Binding a Gfo/Idh/MocA family protein with a minibinder

This site asks a binder to cover oily, aromatic side chains and satisfy the backbone of an exposed strand edge, all amid charged groups that are costly to strip of water. The target is a bacterial Gfo/Idh/MocA family protein, possibly just one domain of it, and the binder has 85 residues. All structures and binding outcomes here are computed, not measured.

Target sequence: MPPIKTALLAYGLSGKFFHAPFLAANEGFELYAVLERNNQKAKHDFPDVKSFASLEELLVDESIELVVVNTPNNTHFELAKQCLLAKKHILLEKPATANRKNFWN

Starting binder: QLSAEQLRAIVELTVAMDAFEAALNGEDVEPLIQVYRLSEGGEPEPLSPRPLTPEEALEVAIRAREAGHPVTILVAARRPRRRPQ

The two are predicted to dock like this:
Amino acid sequence: MPPIKTALLAYGLSGKFFHAPFLAANEGFELYAVLERNNQKAKHDFPDVKSFASLEELLVDESIELVVVNTPNNTHFELAKQCLLAKKHILLEKPATANRKNFWN
Amino acid sequence: QLSAEQLRAIVELTVAMDAFEAALNGEDVEPLIQVYRLSEGGEPEPLSPRPLTPEEALEVAIRAREAGHPVTILVAARRPRRRPQ
Repeated sequence: MPPIKTALLAYGLSGKFFHAPFLAANEGFELYAVLERNNQKAKHDFPDVKSFASLEELLVDESIELVVVNTPNNTHFELAKQCLLAKKHILLEKPATANRKNFWN
Repeated sequence: QLSAEQLRAIVELTVAMDAFEAALNGEDVEPLIQVYRLSEGGEPEPLSPRPLTPEEALEVAIRAREAGHPVTILVAARRPRRRPQ
């Protein structure tokens, strides 16, 4: 089974110390891409990773199969919508503690 | 297009990441998962009336894949872990 080419949408403390290492240690997944709007810090830790400065450019990369939405909770709904429209499977990291009831109603 | 085996890997990753976070907080819990797809109106909609066990969520994700739909996977709740005896 080929590893799932995976993108992270943020590389803050959680991305650097949790999400990226967790993916890199799992043979079923490849940390393939990271969205970083300003600095390319992920390449310092993962030299082969692709860095994108915009979500639009990331989403047109046909190699990306899974998008981990590890951004602030208030961005999750819109980002999930955009990723689904781009035909990407999504893992939302951390529950959207505010307004989660809106998905049940 | 992801295979059913790859969807299982995604669900297992979701469970493993949640277990790690719960352990950091000293919690003995297991996740319940909500699976979403896009509705005809372009909004994410849940594929079950309430959050599911990981195995149930996998079955739902596989059915959505067979229908050609990408999915969003979210830990929507946690419950006390059932103790093995």

The binder's first helix lies across target Phe18, Phe22 and Phe29, while its third strand pairs with the target's backbone at Ile90 and Leu92. Each variant is compared with the baseline, the best design up to that point.

With T14L, the binder is predicted to bind just as tightly, so Thr14 stays. Leucine at this first-helix position turns a marginal contact with target Leu91 into real packing, but binder Leu13 and Ala16 lose target Phe22. The gain and losses may cancel.

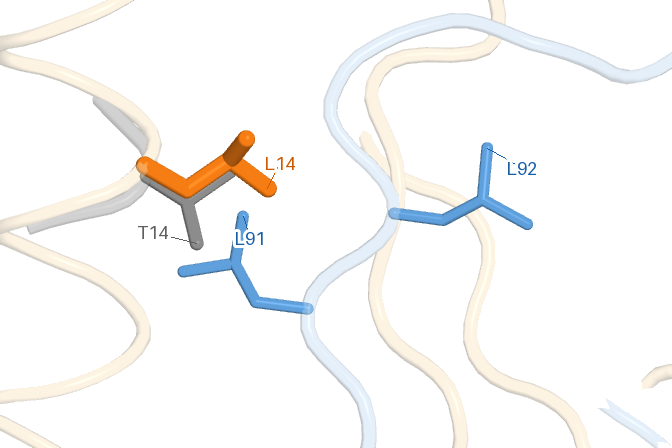
T14L beside target Leu91 and Leu92, with the old side chain gray, the new one orange and target residues blue. These views use one predicted model apiece and draw its polar contacts as dashes; some don't hold up in repeat predictions, and the text doesn't count them.

M17Q/P44V leaves the modelled hold on the target tighter and becomes the baseline. In the first helix, Met17 contacts target Phe18, His19, Phe22 and Glu93, whereas the more polar glutamine keeps only the phenylalanines. In the second strand, valine retains proline's contacts with target Phe77 and Lys81 and adds Trp104. Binder Glu21 also escapes the like charge of target Glu93. Better packing or less repulsion could explain the gain, but neither change can take the credit alone.

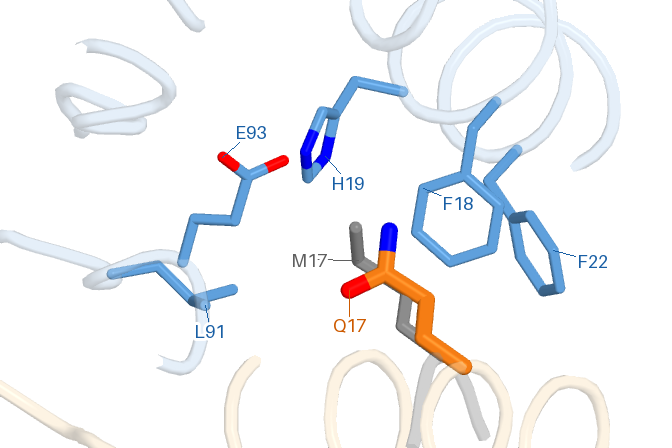
M17Q with target Phe18, His19, Phe22, Leu91 and Glu93.

Once E43D is in the sequence, predicted affinity is unchanged, and Glu43 is retained. Both acids only graze target Lys81 from the second strand in this comparison, so shortening the side chain probably gives up little.

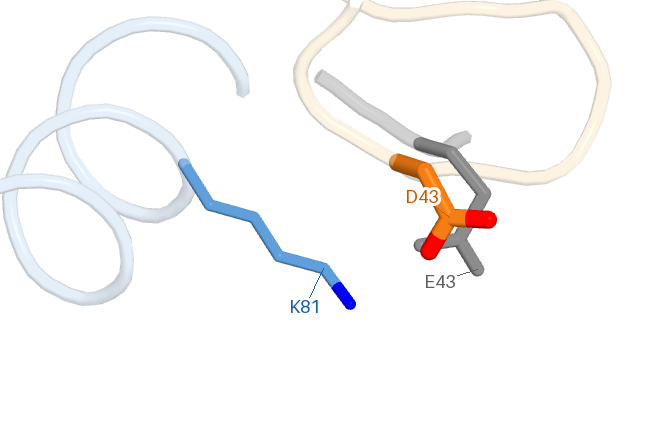
E43D near target Lys81.

If D18E were made, binding would probably be compromised, so it is dropped. In the baseline, Asp18 on the binder's first helix forms a salt bridge with target Lys94. Glutamate has the same charge but finds no lasting partner, suggesting that the extra methylene misplaces the carboxylate.

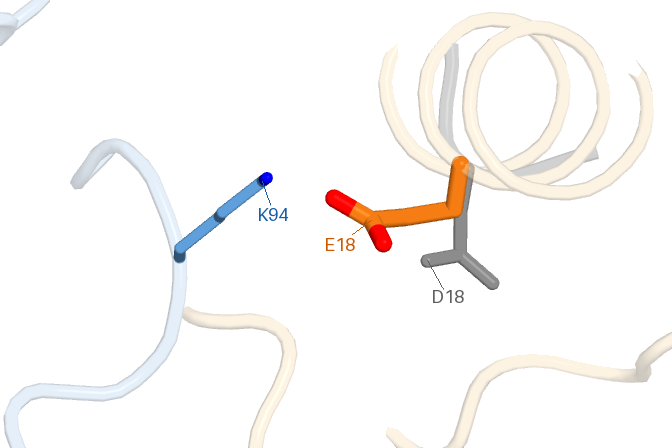
D18E and target Lys94.

With L2S/V71W, the binder appears to bind less tightly in the prediction, and the baseline stands. Leu2, in the binder's opening loop, nestles against target Ile4, Glu65 and His89, and serine loses all of that. In the third strand, tryptophan contacts target Lys87, Lys88 and His89 but lacks valine's backbone pairing with target Ile90. The binder also repositions. Either the lost hydrophobic contact or the disturbed pairing could be responsible.

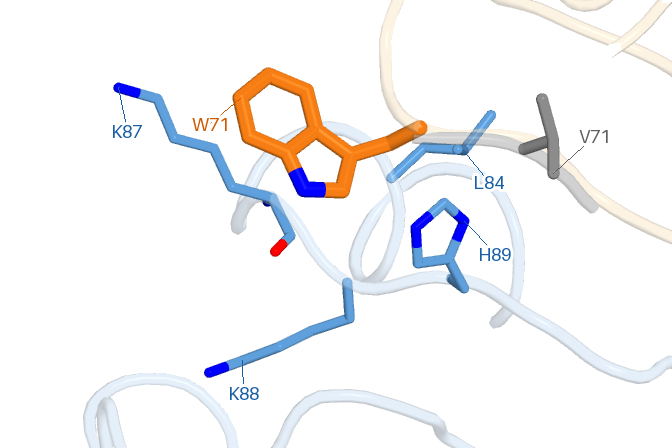
V71W with target Leu84, Lys87, Lys88 and His89.

Q17G/E21Q loosens the computed hold and is set aside. Glycine removes the side chain lying against target Phe18 and Phe22, and tends to destabilize helices. One turn along, glutamine gives up Glu21's packing against target Phe18 and its salt bridge to target Lys94. The binder settles differently, with its Phe20 leaving target Phe22. Both changes plausibly contribute.

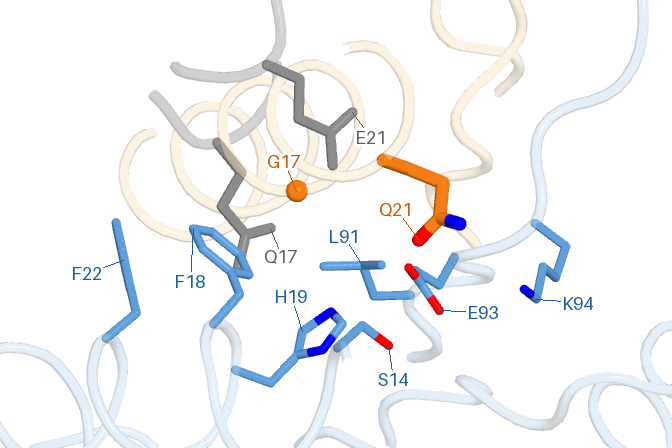
Q17G/E21Q with target Ser14, Phe18, His19, Phe22, Leu91, Glu93 and Lys94.

With E5Y in place, affinity is expected to stay the same, so Glu5 remains. Early in the first helix, glutamate rests against target Met1, which tyrosine only brushes. Binder Glu43 gains a salt bridge to target Lys81 elsewhere, without net benefit. A contact with the target's presumably mobile terminus may be worth little.

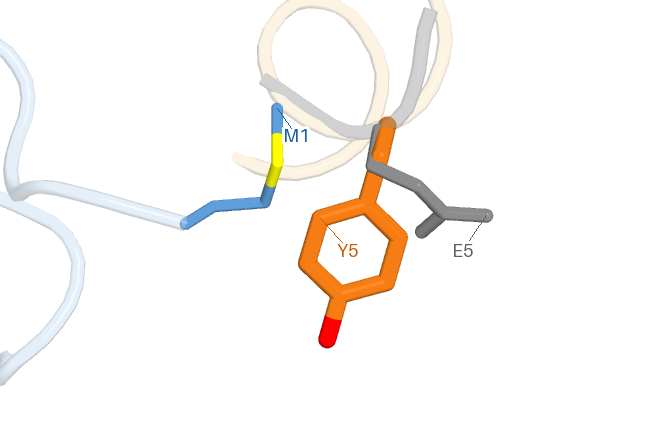
E5Y next to target Met1.

L13H would probably compromise binding and is not kept. Leu13 sits mid-helix against target Phe22 and Phe29. Histidine keeps Phe29, reaches target Phe18, Leu23 and Leu91, and hydrogen-bonds to target His19. Yet it loses target Phe22, as do binder Gln17 and Phe20, and binder Glu21 again approaches target Glu93. I infer that the new contacts cannot pay for burying a polar ring and giving up that aromatic packing.

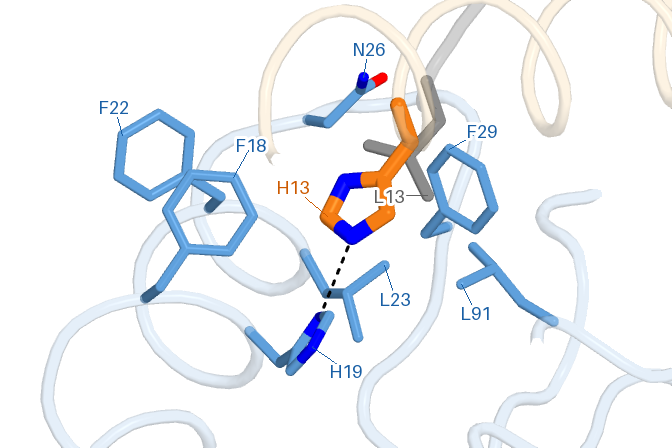
L13H among target Phe18, His19, Phe22, Leu23, Asn26, Phe29 and Leu91.

With D18Q, the binder is predicted to bind less tightly, so Asp18 stays. The neutral amide makes no stable contact, and binder Glu21 also loses target Lys94 and ends up near target Glu93. Together with D18E, this suggests that the position needs both aspartate's charge and its short reach.

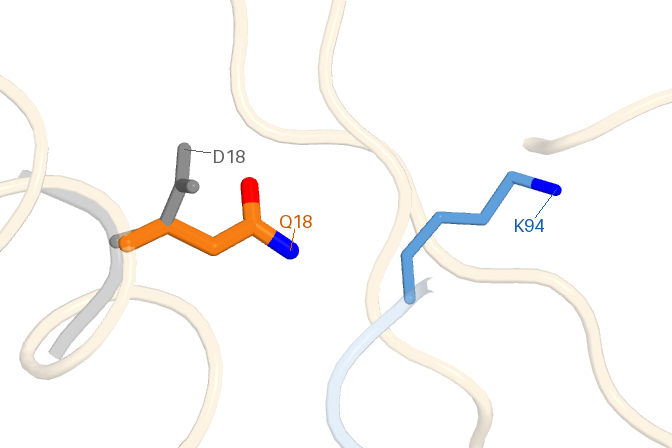
D18Q and target Lys94.

L2T leaves the modelled hold looser and is discarded. Like serine, threonine loses leucine's contacts with target Ile4, Glu65 and His89. Binder Gln6 also trades target Met1 and Pro2 for Glu65, and binder Ile10 leaves target Ile4. With position 2 now changed alone, it seems that a small polar residue cannot replace leucine as an anchor for this end of the helix.

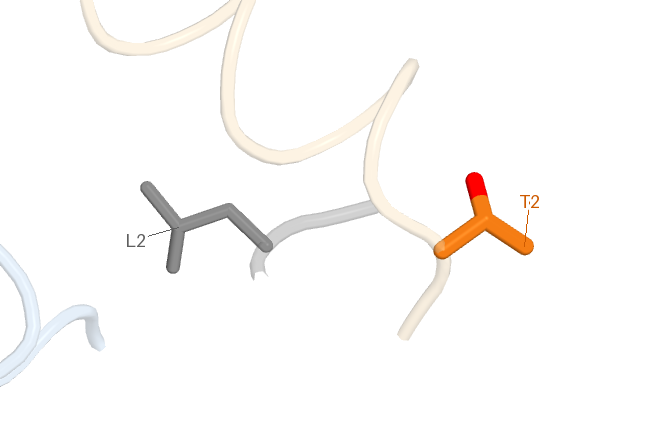
L2T, with the old binder overlaid on the new pose and no target residue near enough to draw.

Once G42Q is introduced, predicted affinity is unchanged, and the baseline is the same. Gly42, in the second strand, only skims target Lys81. Glutamine makes a backbone hydrogen bond to that lysine and contacts target Leu85, but these additions seem too peripheral to matter.

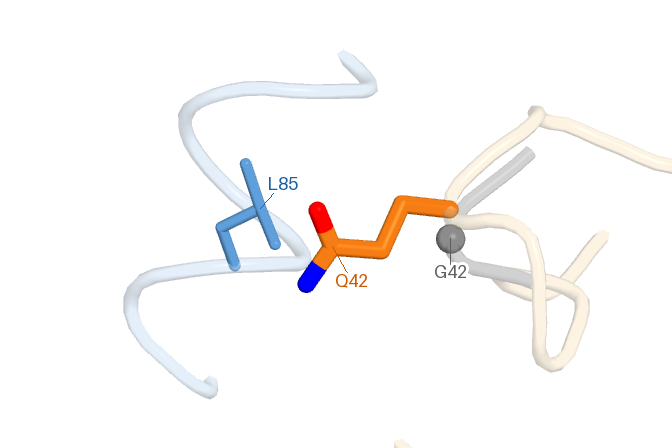
G42Q beside target Leu85.

If A9Y were made, binding would probably suffer, so Ala9 is retained. This first-helix alanine fits against target Phe29. Tyrosine additionally reaches target Met1, Asn26 and Gly28, but the binder moves, its Leu2 losing target Ile4 and its Ile10 losing target Phe29. The ring is likely too large for the existing fit.

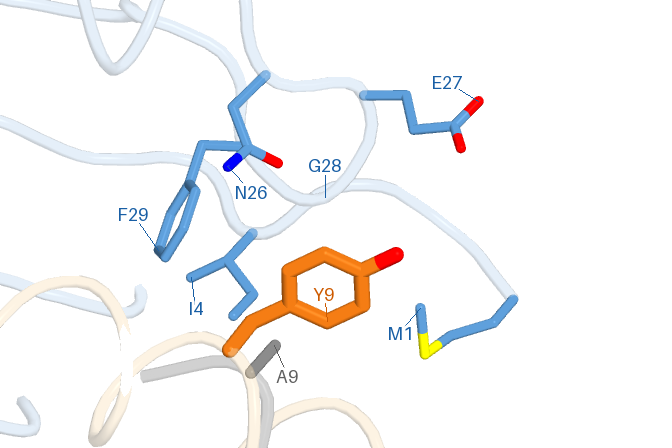
A9Y with target Met1, Ile4, Asn26, Glu27, Gly28 and Phe29.

With R65D, the binder is predicted to bind more tightly, making this the new baseline. Arg65, in the second helix, has no consistent target contact, while aspartate hydrogen-bonds to target His89. That bond may explain the gain, and a negative charge could also suit nearby target Lys87 and Lys88. The improvement comes despite binder Leu2 losing target Ile4.

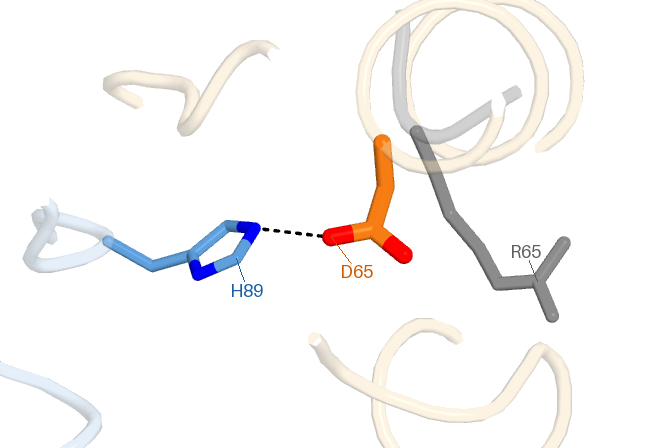
R65D and target His89.

G42E leaves the computed hold as it was and is not carried forward. In this baseline, Gly42 has a backbone hydrogen bond to target Lys81. Glutamate exchanges it for contact with target Leu85, apparently an even trade, and forms no salt bridge.

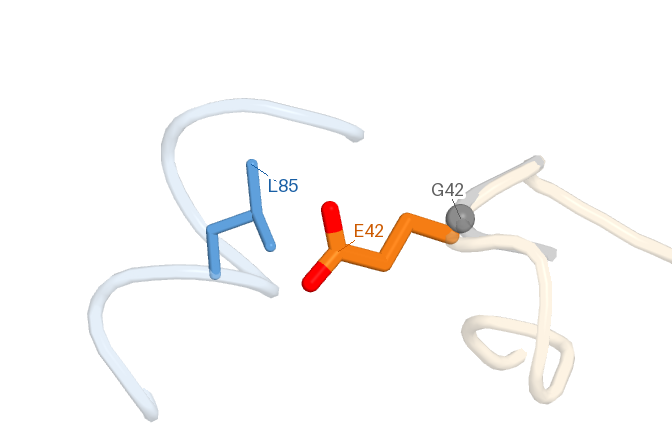
G42E beside target Leu85.

Once P70G/P80D is in the sequence, predicted affinity is far lower, and the pair is rejected. Pro70, in the loop before the third strand, lies against target Leu84, Lys87 and His89, whereas glycine only brushes His89. Binder Thr14 also loses target Leu91. Position 80, in the third strand, has no steady contact as either residue. Losing Pro70's packing and rigidity is a plausible cause, but an effect of P80D on the fold cannot be excluded.

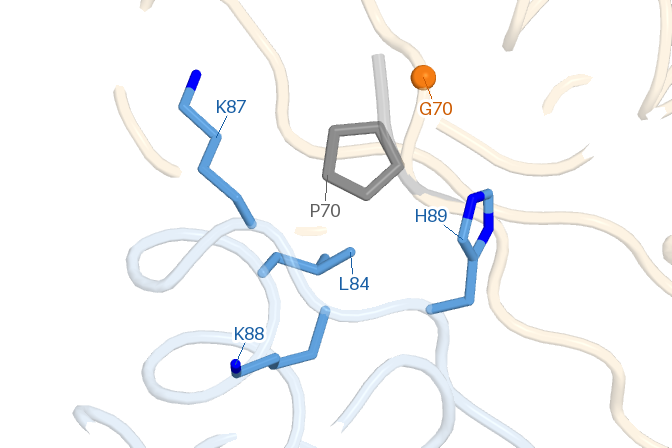
P70G with target Leu84, Lys87, Lys88 and His89.

With G42W, binding would probably be untouched, so Gly42 stays. Tryptophan keeps the backbone bond to target Lys81 and adds contact with target Leu85. Since an amide, an acid and a large aromatic all perform like glycine, this position appears permissive.

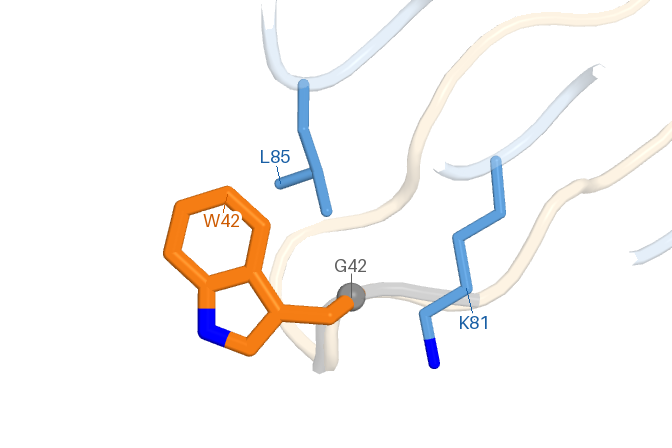
G42W with target Lys81 and Leu85.

The best design overall carries M17Q/P44V/R65D. It is predicted to bind far better than the start, with a confidently modelled interface.

Final binder: QLSAEQLRAIVELTVAQDAFEAALNGEDVEPLIQVYRLSEGGEVEPLSPRPLTPEEALEVAIRADEAGHPVTILVAARRPRRRPQ

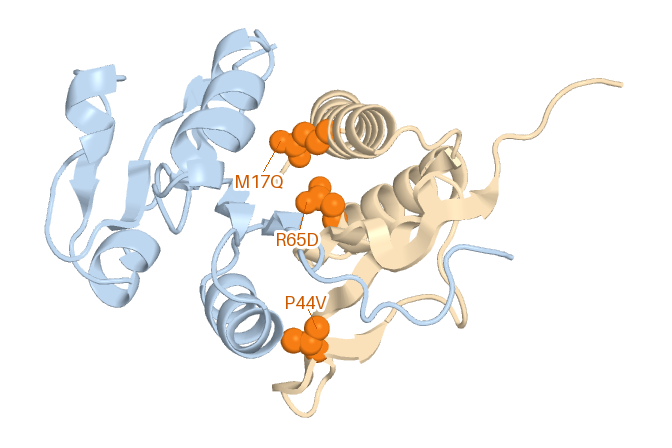
The final complex, with the target pale blue, the binder pale orange and side chains that differ from the start shown as orange spheres.

The predictions favor a binder helix that fits closely over the target's phenylalanines, with small Ala9, hydrophobic Ile10, Leu13 and Phe20, and Leu2 anchoring its start. They favor the short acid Asp18 at target Lys94, with Glu21 alongside it and clear of target Glu93, and the acceptor Asp65 at target His89. Binder Gln17 and Val44 are supported as a pair.

On the sheet side, the favored designs keep binder Val71 and Ile73 paired with the target's strand, and nonpolar Leu38 and Pro70 against target Leu84. Binder positions 5, 14, 42 and 43 tolerate the replacements tried without predicted gain. The models argue against bulk at 9, a polar ring at 13, small polar residues at 2, a longer or neutral side chain at 18, and the combinations that put glycine at 17 or 70.